# Mutating a minibinder against a Ruthenibacterium DUF3848 protein

A phenylalanine in a short loop between two helices is the landmark of this site on the DUF3848 domain-containing protein from Ruthenibacterium. The helices around it mix hydrophobic and charged side chains, and a 77-residue, three-helix minibinder is modelled against them. All structures and outcomes here are predictions, and none comes from an experiment.

Target sequence: MNNTERLIGKMNDELAAFVAGLERLPVQDVIEKAGEIAVKTDMALLVEEAFLGPKETKALLAMHTPLEYLYQEYLLSTPI

Starting design: MKTAEEKIVEIAEQLLDRAEELEESDSDDEDDILEIVIIKILISILFRMLKRNGEAGGIEERSIDLMERYKKRRRRR

This is the structural model for those sequences.
């Protein structure tokens, strides 16, 4: 199985878990996370478009939460 | 004076140069590998911005050349 496909699946699973966790929150708290939801959804797509090399894909797969890592790096790189 | 598109192309070009430098070193250092990851994500964001502008007024030749350079490097591996 392609490691790139495994990474994309892992990140999509992480996104689904994040969204599922929001179901426990009051609606007002969920609204406050709308920006994070939008960015994390984009991150899964951007990883697919980035065409990461084998070492890069393995490094992200080794992480517990690669989507959260990329989100934090995104915040540092693109002020909103 | 530089336009927003010219600034975006300039940044993407510098990022691609840095990524190529790191890839040529063939480092197994996790920090170097993750720097390449972040650079490639940033380049993808910048390309999306350039494509969005292209829909409104056409993509400049420099932008097209940069995207083709990126595609060529990844296909060689």

Binder helix 2 supplies most of the starting interface, with I41 resting on the target's M43, L46 and V47. Each variant is built on and compared with the working design, the best so far.

## Helix 2 and its flanking contacts

In this model, D28T/V37A/R74E appears to leave the binder worse at binding the target. Originally, D28 forms a salt bridge with target K55, V37 lies against target E56 and L60, and R74 leans on target F51. The mutations remove a charge, shrink a hydrophobic side chain and reverse another charge. The variant cannot be placed reliably on the target, so its new contacts are unknown.

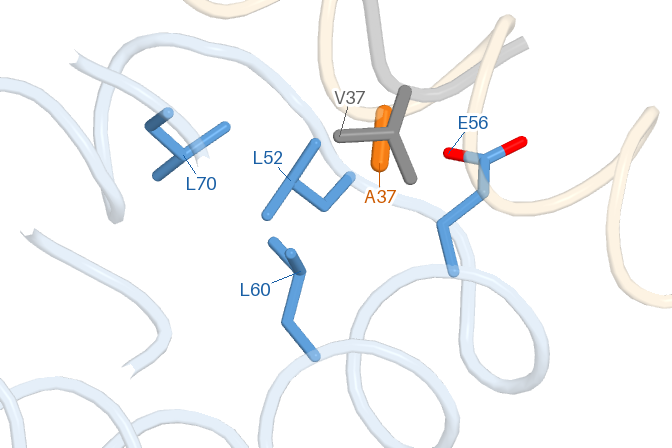
Binder V37A near target L52, E56, L60 and L70, with the old side chain gray, the new one orange and target residues blue. Each close-up shows one of several predicted models, with close polar atoms joined by dashes; the text goes by what most predictions agree on, which may be fewer bonds.

Our model estimates that I36K/I38M/K40P greatly diminishes binding. I36 and I38 normally touch target E56 and E73 respectively, while K40 lies on target L52 and pairs with E56. No dependable complex emerges. Proline removes that charge and probably disrupts helix 2, though its effect is not isolated.

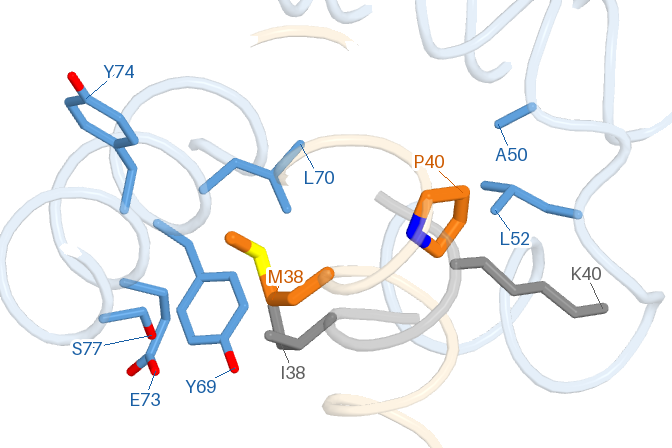
Binder I38M and K40P with target A50, L52, Y69 and E73.

If the binder takes on V37S/Y70V/R74M, its engagement with the target will likely be impaired. Serine puts a polar group where V37 meets target L60, valine lacks the hydroxyl available to Y70 for its hydrogen bond to the target A50 backbone, and methionine alters the contact with target F51. These costs are inferred, since the binder's placement is uncertain.

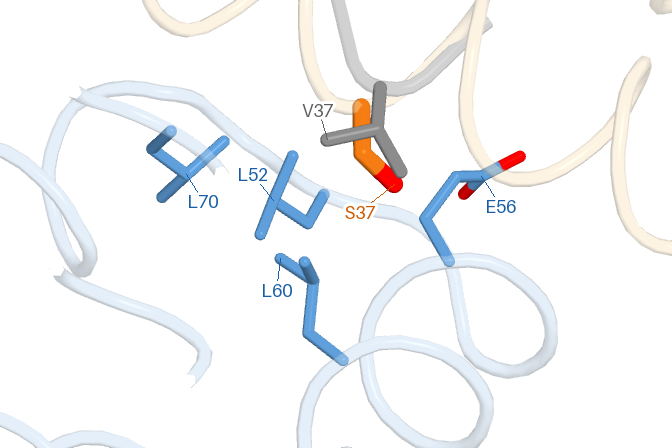
Binder V37S with target L52, E56, L60 and L70.

The S27W/R48H/R74M change is predicted to hurt binding. S27 only grazes target K55, whereas R48 rests on target L46 and forms a salt bridge with target E49. Histidine, shorter and mostly uncharged, would struggle to do both. Without a reliable complex, that cannot be separated from the added loop bulk or the substitution beside target F51.

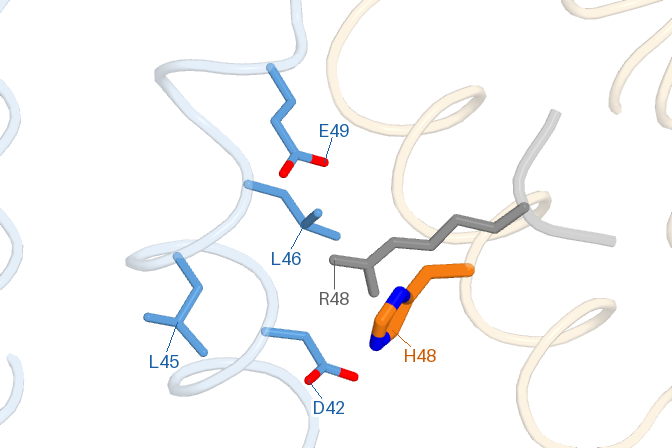
Binder R48H with target D42, L45, L46 and E49.

As far as modelled binding goes, L34Y/I36S/L42M is detrimental. Beforehand, L34 contacts target M63 and Y69, I36 meets target E56, and L42 meets target S77. Tyrosine needs more room and serine offers less packing surface, but the model settles on no arrangement that would show which matters.

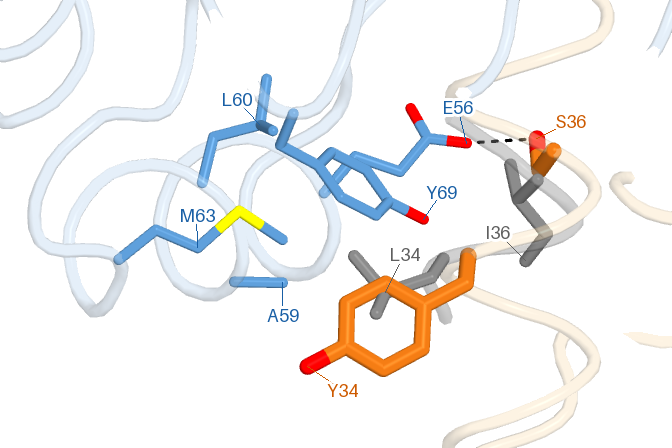
Binder L34Y and I36S with target E56, A59, L60, M63 and Y69.

For the E23Y/V37I/R74E variant, the predicted strength of binding shrinks. Replacing E23 removes a negative charge near target E56, which ought to relieve repulsion, while isoleucine adds bulk beside target L60 and glutamate replaces the arginine on target F51. Again no trustworthy complex explains the result, and the starting sequence remains the working design.

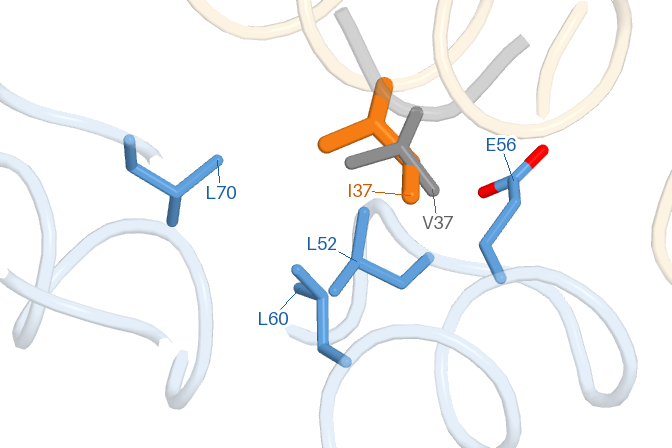
Binder V37I with target L52, E56, L60 and L70.

## Beside the target's C-terminal end

In this model, A4I/A19L/L42T appears to leave the binder far better at binding the target. Where L42 touched target S77, the smaller T42 lies against target Y74. Positions 4 and 19 make no lasting target contact before or after, so any contribution is probably indirect, perhaps through packing within the binder.

Elsewhere, binder I11 gains target T78, I41 gains target L70, and L34 trades target Y69 for A59. The salt bridges from D26 to target K55 and from R48 to target E49 disappear. This suggests that the binder reseats with better packing, although no single mutation can take the credit. All three enter the working design.

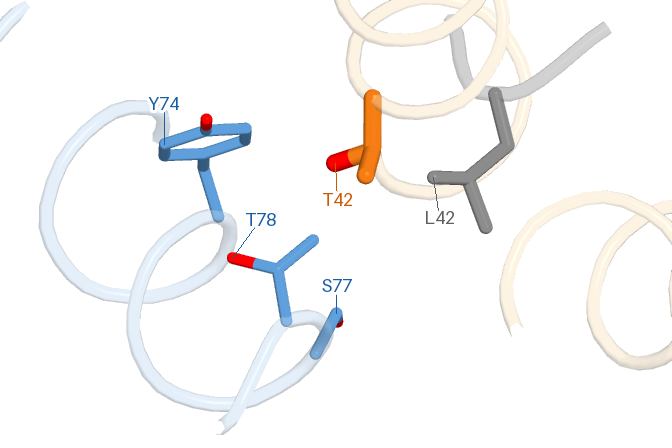
Binder L42T with target Y74, S77 and T78.

## The target's F51 loop and the helix before it

Our model estimates that E10D/K40R/S44M diminishes binding. K40 hydrogen-bonds to the target F51 backbone, lies on target L52 and pairs with target E56. Arginine bonds to the backbone of target A50 and F51 but gives up the packing and the salt bridge, a plausible cost. M44 extends beyond serine's partner, target L46, to E49 and A50, while binder I36 and I41 lose contacts. Position 10 stays off the interface.

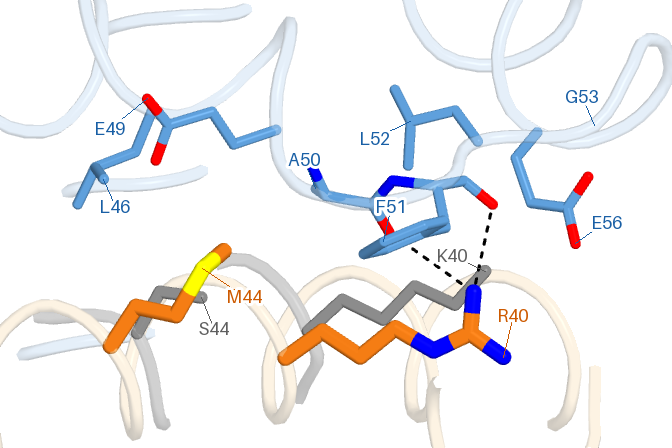
Binder K40R and S44M with target L46, E49, A50, F51, L52 and E56.

If the binder takes on I11F/S44F/I45L, its engagement with the target will likely be impaired. F11 keeps target T78 and swaps I80 for P79, F44 adds target E49 and F51, and L45 adds target D42 to M43, L46 and Y74. Binder I8 picks up target I80, while binder L46 leaves target T78. These contacts do not readily explain the decline, and they show that reaching more of the target need not mean a better fit.

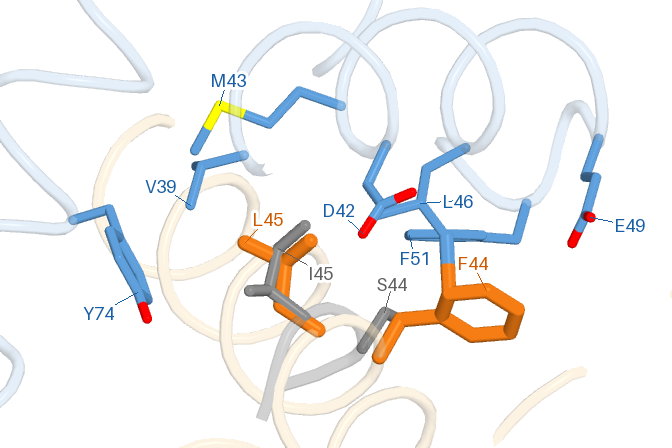
Binder I45L and S44F with target D42, M43, L46, E49, F51 and Y74.

The I4R/L46E/R48K change is predicted to hurt binding badly. Glutamate at binder position 46 keeps the contact with target T78 and adds a hydrogen bond to target Y74, but that may not repay the cost of putting a charge in leucine's place. K48 retains arginine's salt bridge with target D42 but not its packing against target D42 and L46. Position 4 still has no stable target contact, while binder I11 loses target T78 and I41 loses target V47.

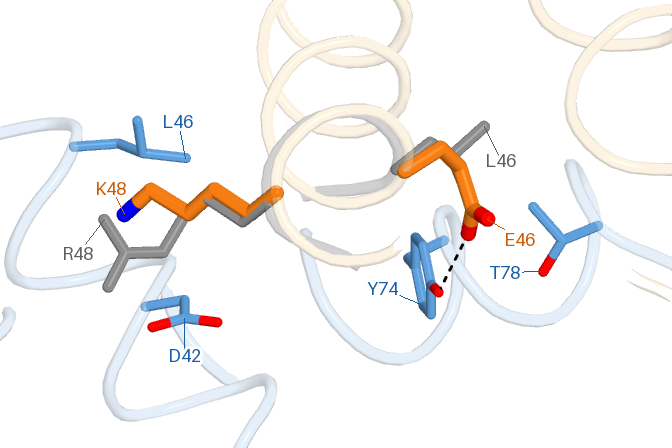
Binder R48K and L46E with target D42, L46, Y74 and T78.

As far as modelled binding goes, I36A/K40F/L46M is strongly detrimental. A36 no longer reaches target E56. F40 touches target A50 and L52, but its ring can supply neither lysine's hydrogen bond nor its salt bridge. M46 stays on target T78. Binder R48 and R74 gain salt bridges to target E49 and E56 respectively, apparently too little to offset these losses and reduced packing by binder I11, V37 and I41.

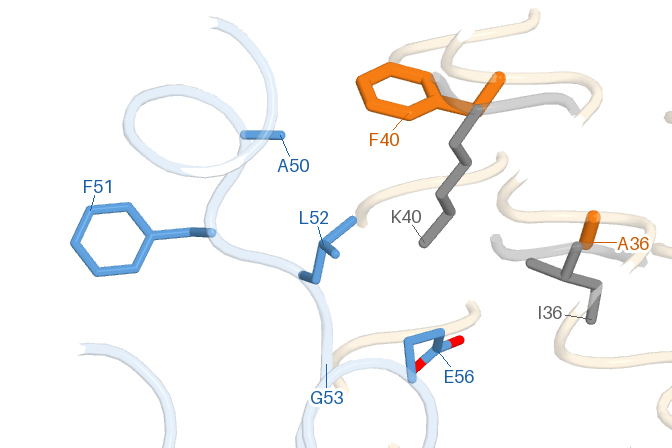
Binder K40F and I36A with target A50, F51, L52, G53 and E56.

## The hydrophobic centre and its rim

For the L34F/I41Y/R48S variant, the predicted strength of binding shrinks sharply. In the working design, I41 nestles among target M43, L46, V47 and L70, where a rigid ring with a hydroxyl may fit poorly. Phenylalanine also adds bulk by target A59 and M63, and serine cannot form the salt bridge with target D42. The binder's position becomes uncertain, so these explanations are tentative.

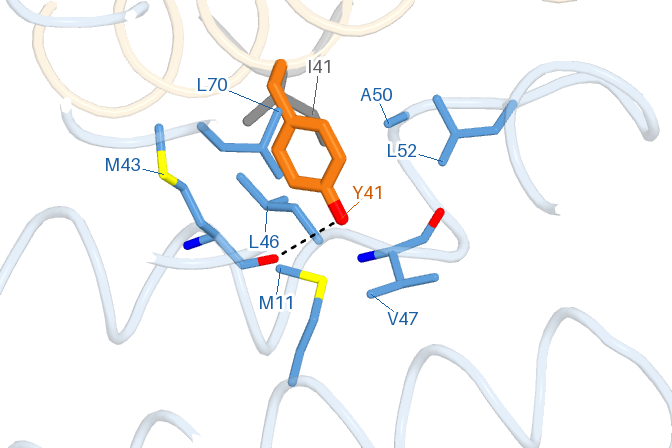
Binder I41Y with target M43, L46, V47 and L70.

In this model, L34N/I38M/S44A appears to leave the binder far worse at binding the target. Leucine's packing against target A59 and M63 dwindles to a glancing touch with N34, and M38 keeps target E73 but loses Y69. A44 still meets target L46, although binder I41 no longer does. Looser packing along helix 2 as a whole may be responsible.

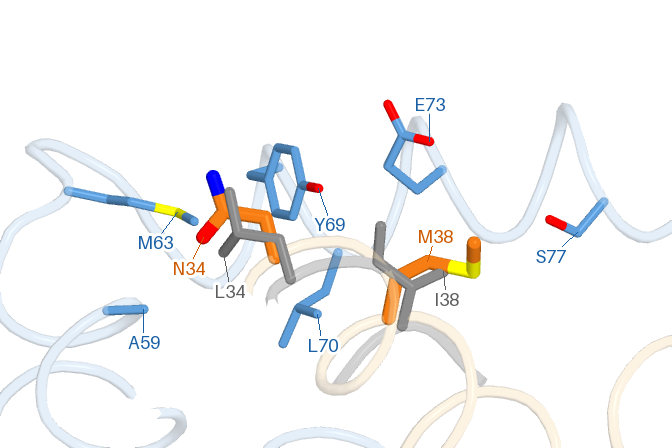
Binder I38M and L34N with target A59, M63, Y69 and E73.

Our model estimates that I11L/D28G/S44H diminishes binding. L11 holds target T78 but drops I80, G28 forfeits the salt bridge with target K55, and H44 adds target A50 to L46. Binder K40, I45 and L46 lose packing against target L52, L46 and T78 respectively. Both larger and smaller replacements for S44 now appear in poorer variants, which hints that serine suits this spot, though it is never mutated alone.

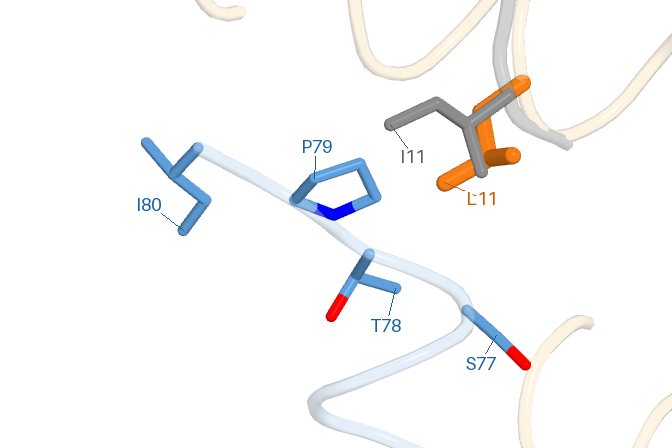
Binder I11L with target S77, T78, P79 and I80.

If the binder takes on I41M/I45V/R74E, its engagement with the target will likely be enhanced. M41 keeps target M43, V47 and L70, and V45 keeps target M43 and Y74. Both release target L46, as does binder R48, and binder L34 leaves target A59 and M63. E74 rests on target F51, whereas R74 in the working design has no lasting contact.

Flexible methionine and a smaller valine one helical turn away may fit the hydrophobic centre more comfortably, though the contacts alone do not explain the gain. R74E also occurs in earlier, poorer variants, so its own effect is unresolved. All three mutations are carried forward.

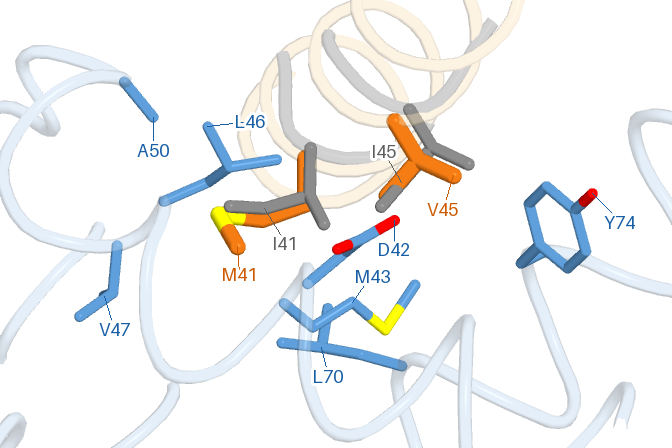
Binder I41M and I45V with target M43, L46, V47, L70 and Y74.

The I11F/D28G/R52Q change is predicted to be roughly neutral for binding. F11 spreads across target S77, T78 and P79 instead of T78 and I80, while G28 and Q52 give up salt bridges to target K55 and D42 respectively. Binder K40 and R48 gain some packing, binder V37 and L46 lose some, and binder E23 nears the like-charged target E56. Either the lost bridges contribute little or the new packing offsets them. The working design stays as it is.

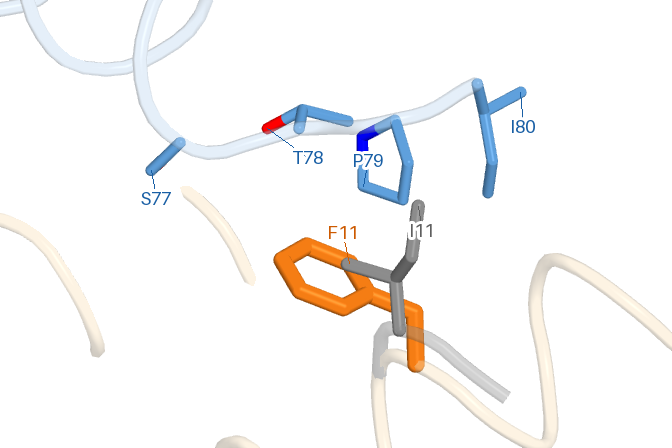
Binder I11F with target S77, T78, P79 and I80.

## The whole interface

The best design overall is A4I/A19L/I41M/L42T/I45V/R74E. It is predicted to bind far better than the start, and its interface is modelled with confidence.

Final design: MKTIEEKIVEIAEQLLDRLEELEESDSDDEDDILEIVIIKMTISVLFRMLKRNGEAGGIEERSIDLMERYKKRERRR

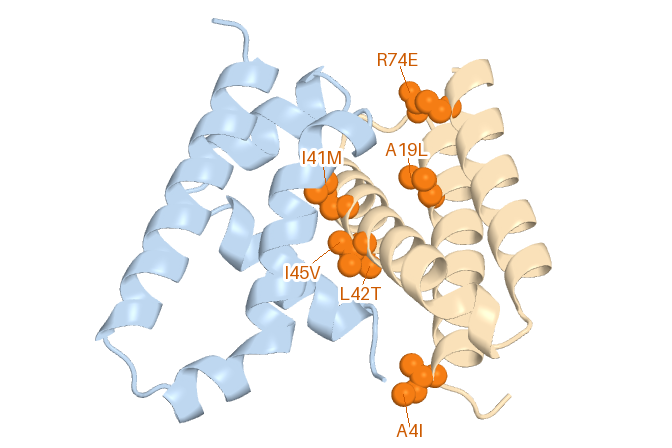
The final complex, with the target pale blue, the binder pale orange and side chains that differ from the start as orange spheres.

The predictions favor a binder helix that lays modestly sized side chains across target M43, V47, L70 and Y74: methionine at 41, threonine at 42 and valine at 45. Binder I36, V37 and I38 extend this face, while binder I11 and L46 cover target T78. Larger hydrophobic residues at 4 and 19 accompany the biggest gain without steadily touching the target.

Among polar binder residues, the predictions favor lysine at 40, which engages the target's F51 backbone, L52 and E56 together, along with serine at 44 and arginine at 48 facing target D42. The outer salt bridges from binder D28 and R52 look more negotiable.

Because every variant combines mutations, the cautions are inferences. The predictions lean against replacing binder V37, K40 or S44, putting proline in helix 2, placing a bulky ring at 41, or introducing a charge at binder position 46.